Designing a minibinder for a Coat F domain-containing protein

A tyrosine, flanked by leucine, isoleucine and valine side chains, stands out on a largely helical patch of the Coat F domain-containing protein from Propionispora. This patch is the target of an 85-residue minibinder. Every structure and outcome here is computed, with nothing measured in a lab.

Target sequence: MNVNLCTKKMETIIGSIQTQNEIEKLQSYGAIVSIMELFDDLAEVLAVSEDIYHQYKTSLLWHCQVLCGLEEAAGLDEASHVEAACEEIRKLKSVHCFNCN

Starting binder: SEEKRERIRRIKLALRGGARFLRFSRRQLRAIRRAIREAEEAGDSASAARLIAEFRRLESLISRVLGMIESLEREEAELERELSQ

Structure prediction before any mutation:
């Protein structure tokens, strides 16, 4: 697995979430599954601890659910949630690199 | 009529996404149910209560997504009837 391509694919999917109509909403719900499956594959390849995996997965999923309109969040706009979701992915990659050195 | 065929294609893809989400969400429900049992066995009432609330939230979500799926299935069926005339 190419870690950089995997993370960029996940970030691209996150940035493309649109929820203006029912077709886009259902497509975005499927996109959440794709993001979570890629995150699981990435965490396995990087051999991250169970605690780090759970913490980052929970945060990533929540931001994606807010972006899809499945959750409500006070005080943050859409762009902030996109950046926060992408940051969780980047954190996972950085933890691996730090621990491997 | 080409627009109708394109709309049907988009609906079919969206329905596949919805089905993937439902399978994913049902797996999460099972995991939450297991976690509830573990919290109850440990006497951790606060964790059990939080997990029950999360279970109910996810059930509501699944119900809403099922409603969206049913709506698009009806639209797809109507479009297919129109194209077969």
């Amino acid at each position: 697995m190419n870690v950089n391509l995997c993370t960029k694919k996940m970030e691209t999917i996150i940035g493309s979430i649109q929820t203006q109509n029912e077709i886009e909403k259902l497509q975005s719900y499927g996109a959440i599954v794709s993001i979570m499956e890629l995150f699981d594959d990435l965490a396995e390849v990087l051999a991250v601890s169970e605690d780090i995996y759970h913490q980052y997965k929970t945060s990533l999923l929540w931001h994606c659910q807010v972006l899809c309109g499945l959750e409500e969040a006070a005080g943050l706009d859409e762009a902030s949630h996109v950046e926060a979701a992408c940051e969780e992915i980047r954190k996972l990659k950085s933890v691996h690199c730090f621990n491997c050195n | 009529s080409e627009e109708k065929r394109e709309r049907i294609r988009r609906i079919k893809l969206a329905l596949r996404g919805g089905a993937r989400f439902l399978r994913f969400s049902r797996r999460q429900l099972r995991a939450i149910r297991r976690a509830i049992r573990e919290a109850e066995e440990a006497g951790d009432s606060a964790s059990a209560a939080r997990l029950i609330a999360e279970f109910r939230r996810l059930e509501s979500l699944i119900s809403r997504v099922l409603g969206m799926i049913e709506s698009l299935e009806r639209e797809e069926a109507e479009l297919e009837r129109e194209l077969s005339q």

The binder meets the target with two helices. In the first, R7, R10, I11 and A14 gather around target I23, while R20, F21 and F24 surround target V33. The second runs from target E71 and L70, in a loop, past that tyrosine, Y29, to target L26 and I23. Each round edits the best design so far and is judged against it.

Round 1. How does A to R at position 14 change binding?

Prediction: It erodes binding severely. Binder A14, in the first helix, rests its methyl group against target I23 and L26. With arginine, the binder cannot be placed reliably on the target, which suggests that a long side chain has no room here.

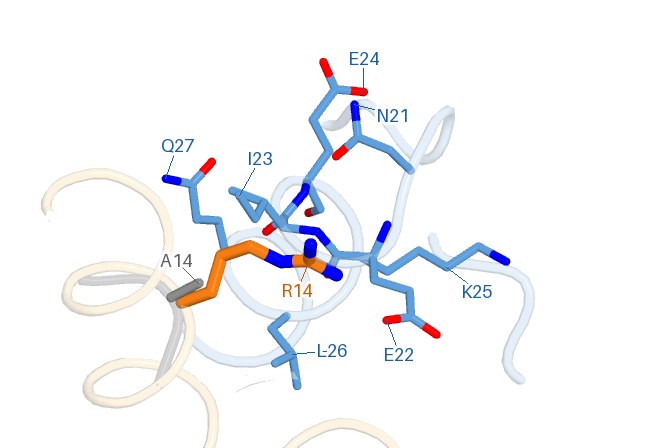
A to R at position 14, overlaid on the earlier design's pose, with the old side chain gray, the new one orange and target residues including I23, L26 and Q27 blue. Dashes in these pictures mark polar contacts in a single prediction; the text goes by what most predictions agree on, which may be fewer bonds.

Round 2. Does Y in place of R at position 57 help, hurt or make no difference?

Prediction: It hurts. Binder R57, in the second helix, forms a salt bridge with target E71. Tyrosine instead hydrogen bonds to E71 and to the backbone of target L70, but these neutral bonds apparently do not make up for the charge pair.

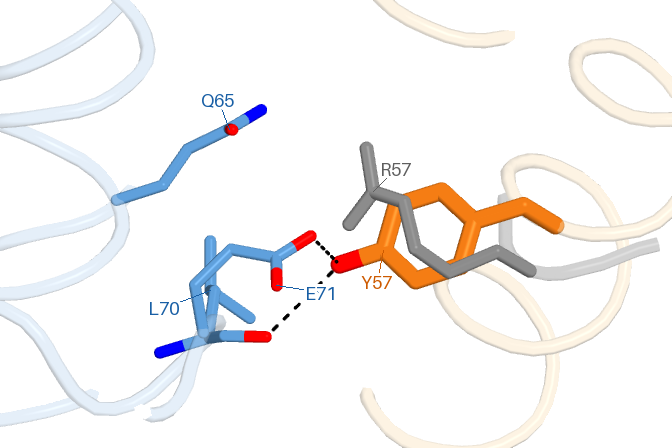
R to Y at position 57, beside target Q65, L70 and E71.

Round 3. What does A to V at position 14 do to recognition of the target?

Prediction: Recognition suffers badly. Alanine's fit against target I23 and L26 gives way to an uncertain binding arrangement. Valine adds only two carbons, but it branches next to the backbone, so it may both crowd the target and strain the helix.

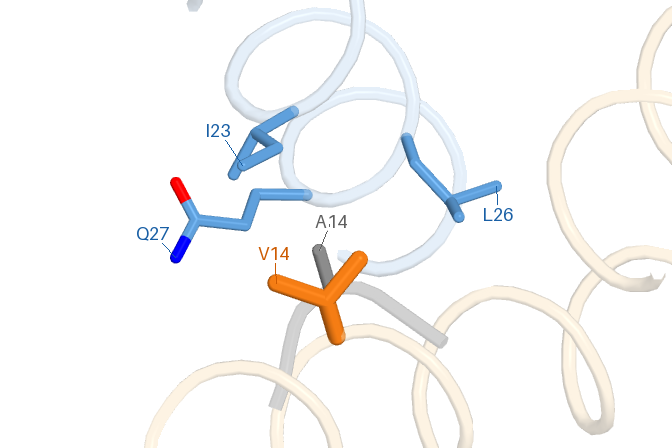
A to V at position 14, beside target I23, L26 and Q27.

Round 4. True or false: R to F at position 10 would favor binding?

Prediction: False; it would strongly disfavor binding. Both side chains lie against target I23 from the binder's first helix, so the contacts do not explain the loss.

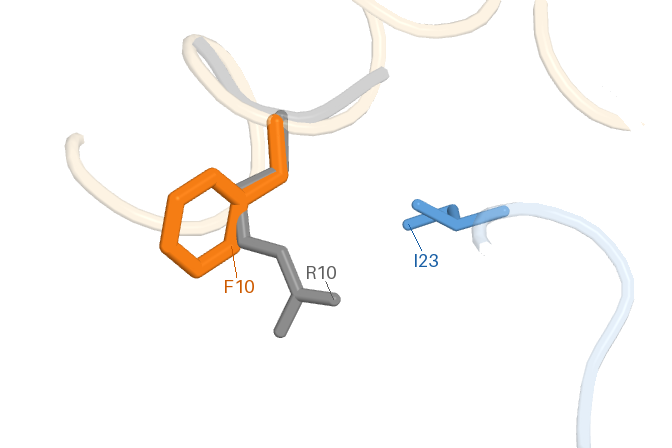
R to F at position 10, beside target I23.

Round 5. Could R to L at position 20 strengthen binding?

Prediction: No, it likely reduces binding. From the first helix, binder R20 leans on target V33, hydrogen bonds to target S34 and the G30 backbone, and forms a salt bridge with target E37. Leucine only grazes V33, and binder F21 loses its own contact with that valine.

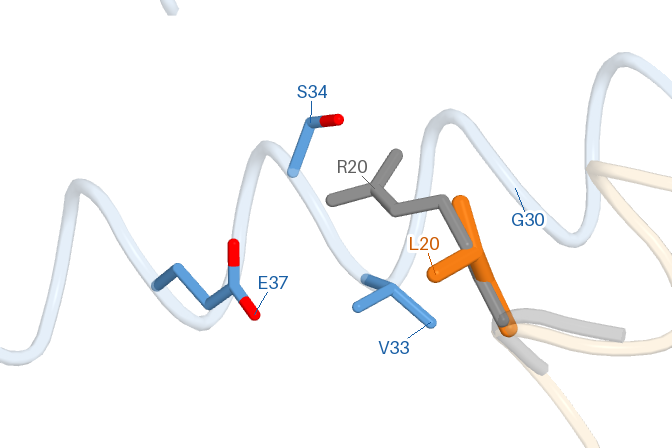
R to L at position 20, beside target G30, V33, S34 and E37.

Round 6. How does A in place of R at position 20 change binding?

Prediction: It leaves binding about as it is. Alanine gives up the same polar bonds as leucine, yet stays in contact with target V33. Those bonds therefore seem dispensable, and leucine's cost may come from its shape disturbing the packing nearby. The best design so far keeps R20.

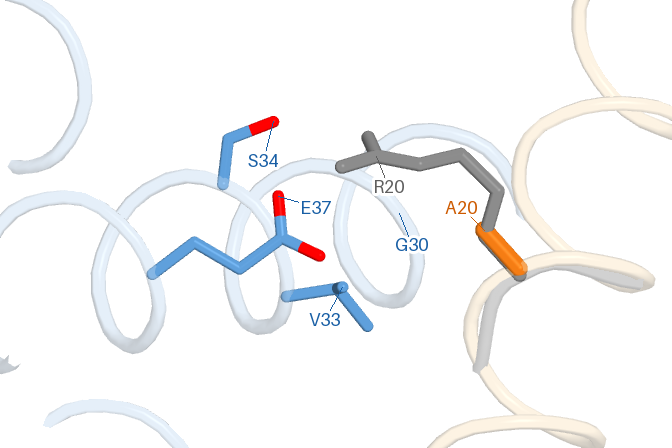
R to A at position 20, beside target G30, V33, S34 and E37.

Round 7. Is A to M at position 14 helpful, harmful or neutral?

Prediction: Very harmful. Where alanine sits against target I23 and L26, methionine yields no trustworthy model of the complex. Its flexibility often lets it adapt to a pocket, but this space is probably too small.

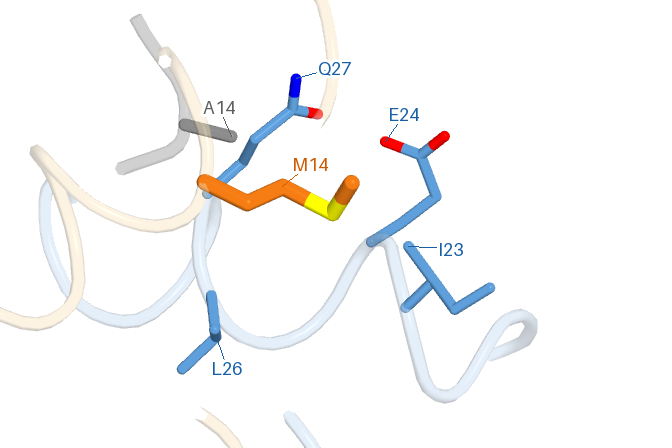
A to M at position 14, beside target I23, E24, L26 and Q27.

Round 8. How well is the target recognised after A to I at position 14?

Prediction: Far less well. Isoleucine is chemically akin to alanine's partners, target I23 and L26, yet the binder's placement becomes unreliable. Matching hydrophobic character seems to count for little when the side chain is too bulky.

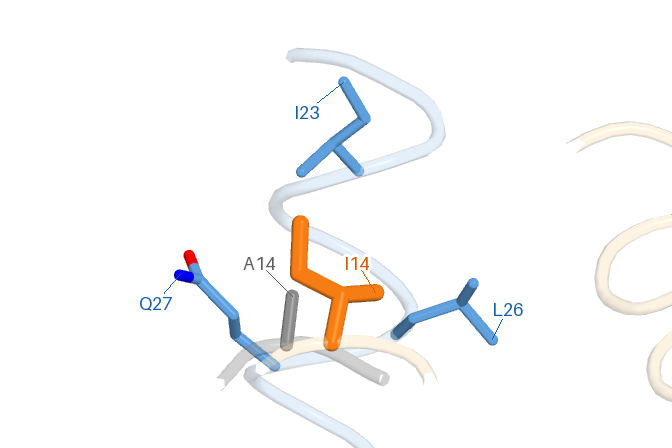
A to I at position 14, beside target I23, L26 and Q27.

Round 9. True or false: F to I at position 21 would favor binding?

Prediction: False; it would greatly weaken binding. Binder F21, in the first helix, spans target Y29 and V33 on a helix and L70 on the loop. Isoleucine leaves the complex without a dependable arrangement, perhaps because it lacks the reach and flat face of an aromatic ring.

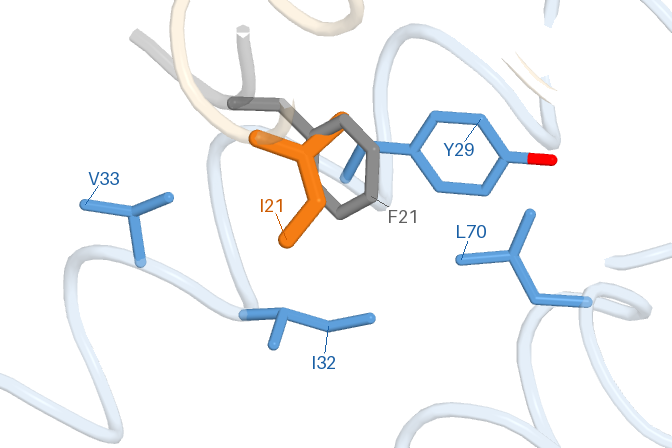
F to I at position 21, among target Y29, I32, V33 and L70.

Round 10. Could A to F at position 14 strengthen binding?

Prediction: No, it likely reduces binding sharply. A large, rigid ring replaces the methyl group facing target I23 and L26, and no convincing complex emerges. Crowding is again the plausible cause.

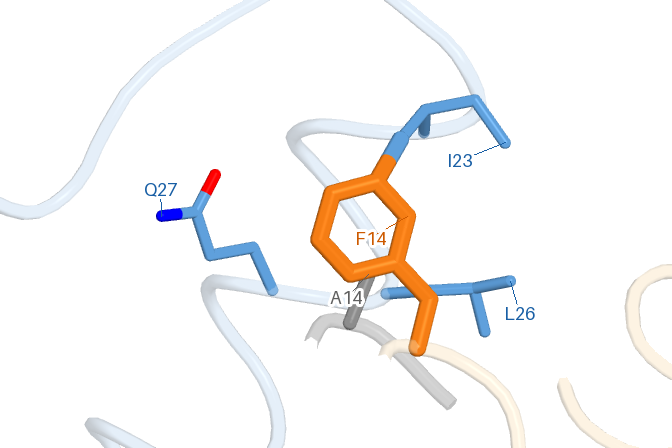
A to F at position 14, beside target I23, L26 and Q27.

Round 11. How does F to Y at position 24 change binding?

Prediction: It erodes binding. Either ring reaches from the binder's first helix to target V33 and M36, so the contacts alone give no reason. One possibility is that the added hydroxyl sheds water without finding a partner on this nonpolar surface.

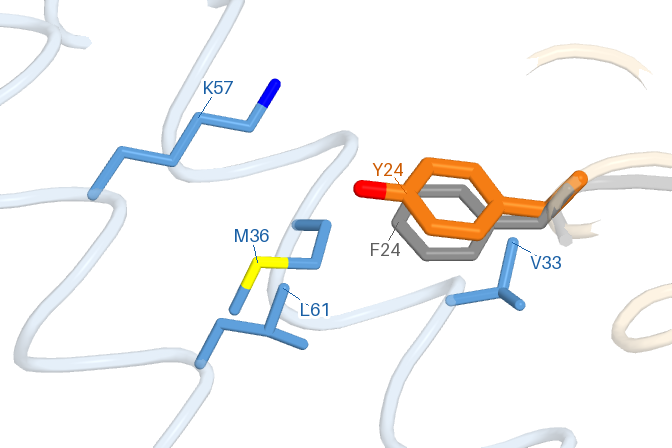
F to Y at position 24, beside target V33, M36, K57 and L61.

Round 12. Does R to Q at position 57 help, hurt or make no difference?

Prediction: It hurts. Glutamine is shorter and uncharged, and the salt bridge to target E71 dwindles to a glancing contact. With tyrosine also falling short, arginine's positive charge looks like the useful feature.

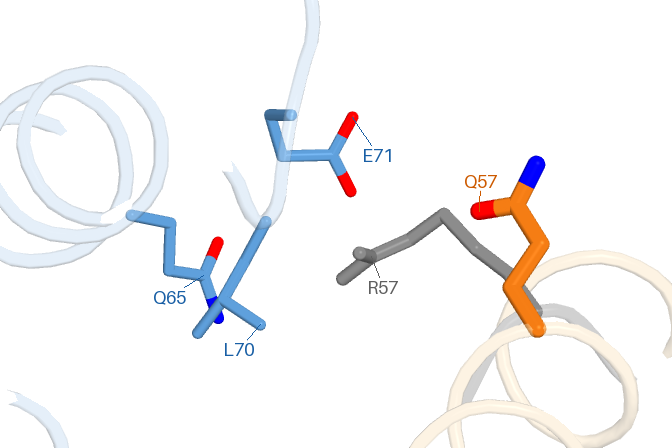
R to Q at position 57, beside target Q65, L70 and E71.

Round 13. What does L to M at position 72 do to recognition?

Prediction: Recognition looks essentially the same. Binder L72, in the second helix, covers target I23 and L26. Methionine keeps both and adds target E22, while binder A14 picks up target Q27. The two side chains appear to do the same hydrophobic job despite the extra contacts, and L72 stays.

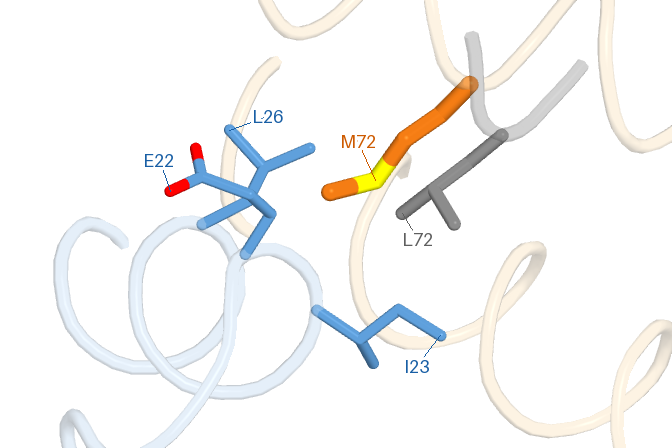
L to M at position 72, beside target E22, I23 and L26.

Round 14. True or false: A to L at position 14 would favor binding?

Prediction: False; it would strongly disfavor binding. No reliable fit replaces alanine's contact with target I23 and L26. Leucine is comfortable in helices, so the result points to size more than to helix stability.

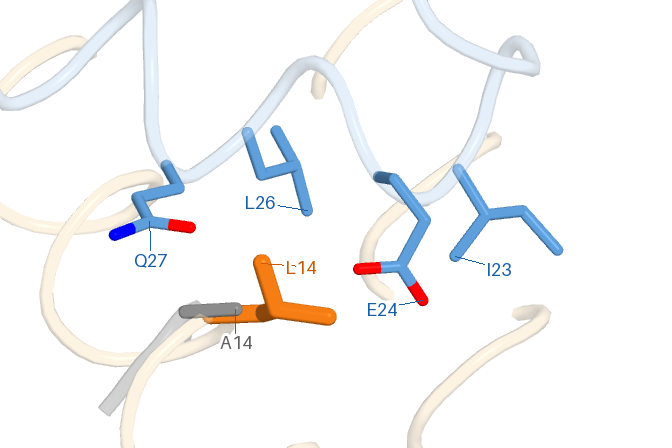
A to L at position 14, beside target I23, E24, L26 and Q27.

Round 15. Could R to W at position 64 strengthen binding?

Prediction: No, it likely reduces binding a great deal. Binder R64, in the second helix, only brushes target L70, yet tryptophan throws the whole placement into doubt. Its broad rings may not fit beside the target loop, where a flexible arginine can bend away.

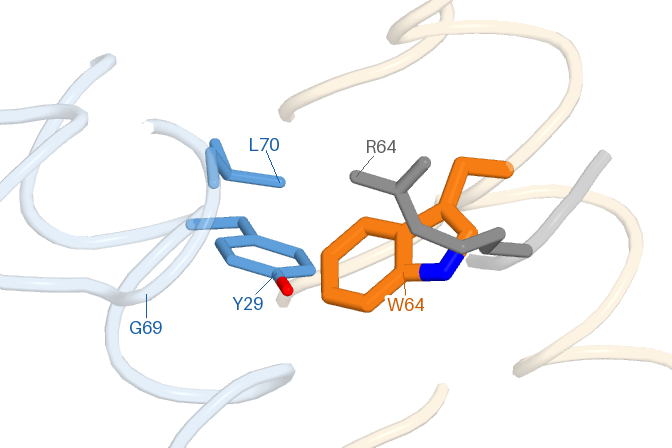
R to W at position 64, beside target Y29, G69 and L70.

Round 16. How does F to Y at position 21 change binding?

Prediction: It boosts binding. Tyrosine keeps the ring's contacts with target Y29, V33 and L70 and also reaches target I32. Meanwhile, binder R64 gains a hydrogen bond to the backbone of target L70. The benefit plausibly comes from preserving the aromatic shape while filling the site a little further. This edit is carried forward.

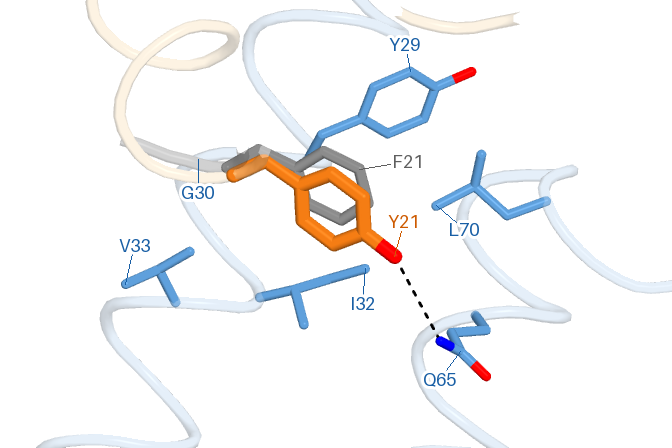
F to Y at position 21, among target Y29, I32, V33, Q65 and L70.

Round 17. Is L to H at position 61 helpful, harmful or neutral?

Prediction: Helpful. Binder L61, in the second helix, touches only target L70. Histidine lies against target Q65, L70 and E71, and hydrogen bonds to E71 and the L70 backbone. A compact ring with polar nitrogens seems to suit a spot that offers both a hydrophobic side chain and bonding partners. H61 joins Y21 in the best design so far.

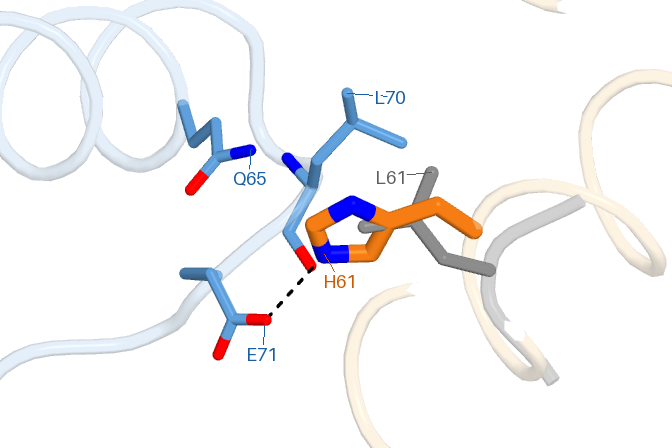
L to H at position 61, beside target Q65, L70 and E71.

Round 18. With binder Y21 and H61 in place, what does A to M at position 14 do to recognition?

Prediction: Recognition suffers badly. This time the complex can be modelled, with methionine touching target E24 and L26 where alanine touches I23 and L26. Binder R10 gains a salt bridge to target E24, and binder R64 a hydrogen bond to the target G69 backbone. However, binder M68 loses target K25 and binder I69 loses target L26, as though the extra bulk pries the second helix away.

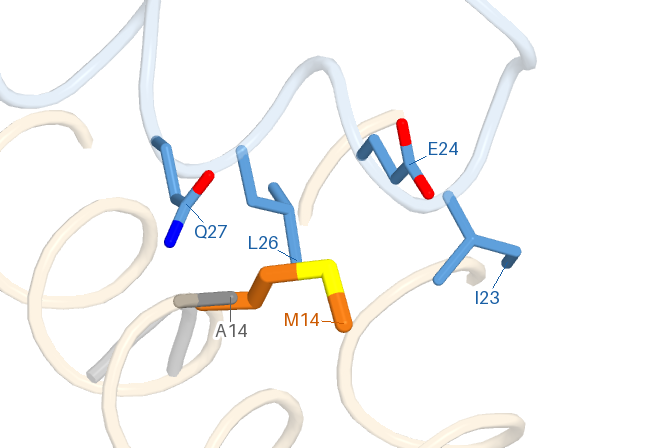
A to M at position 14, beside target I23, E24, L26 and Q27.

Round 19. True or false: S to A at position 25 would favor binding?

Prediction: False; binding would be about the same. Neither side chain makes lasting contact with the target from this spot in the first helix, which probably explains the indifference. The binder keeps S25.

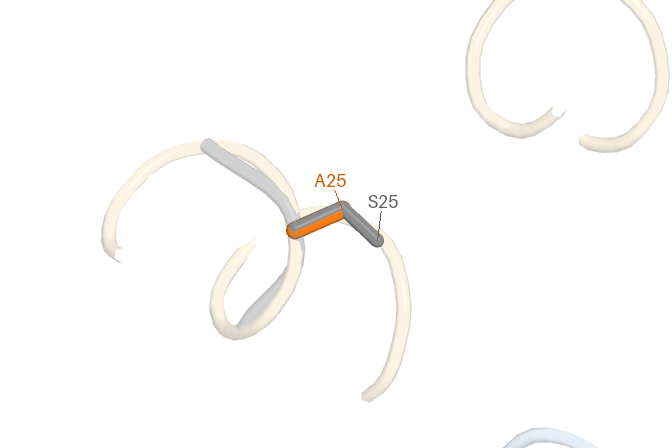
S to A at position 25, with no target residue near enough to be drawn.

The best design overall combines F to Y at position 21 with L to H at position 61, and it is predicted to bind far better than the starting design.

Final binder: SEEKRERIRRIKLALRGGARYLRFSRRQLRAIRRAIREAEEAGDSASAARLIAEFRRLESHISRVLGMIESLEREEAELERELSQ

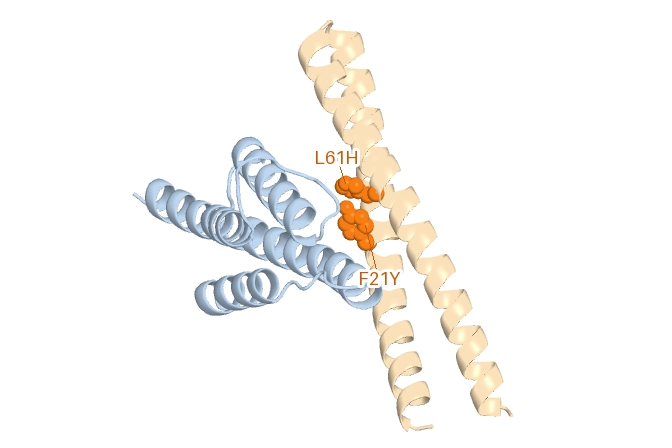
The whole final complex, with the target pale blue, the binder pale orange and the edited side chains Y21 and H61 as orange spheres.

What does this target want from a binder? Around target Y29 and V33, the predictions favor aromatic rings. Binder position 21 does best with tyrosine, which in the final model also hydrogen bonds to target Q65, and does poorly with isoleucine. Position 24, which ends up against target V33, M36 and L61, prefers phenylalanine to tyrosine. A hydroxyl thus seems worthwhile where it has a partner.

Along the target loop, the predictions favor side chains that both pack and form polar bonds: histidine at binder position 61, arginine at 57 to pair with target E71, and arginine over tryptophan at 64, beside the target L70 backbone.

Around target I23 and L26, they favor a close fit, with alanine at binder position 14. Every larger residue tried there carries a heavy predicted cost, as does phenylalanine in place of binder R10. Binder V65, M68, I69 and L72 supply hydrophobic cover along the same target helix, though only L72 is tested, and it accepts methionine. Binder positions 20 and 25 tolerate alanine, while leucine at 20 is best avoided.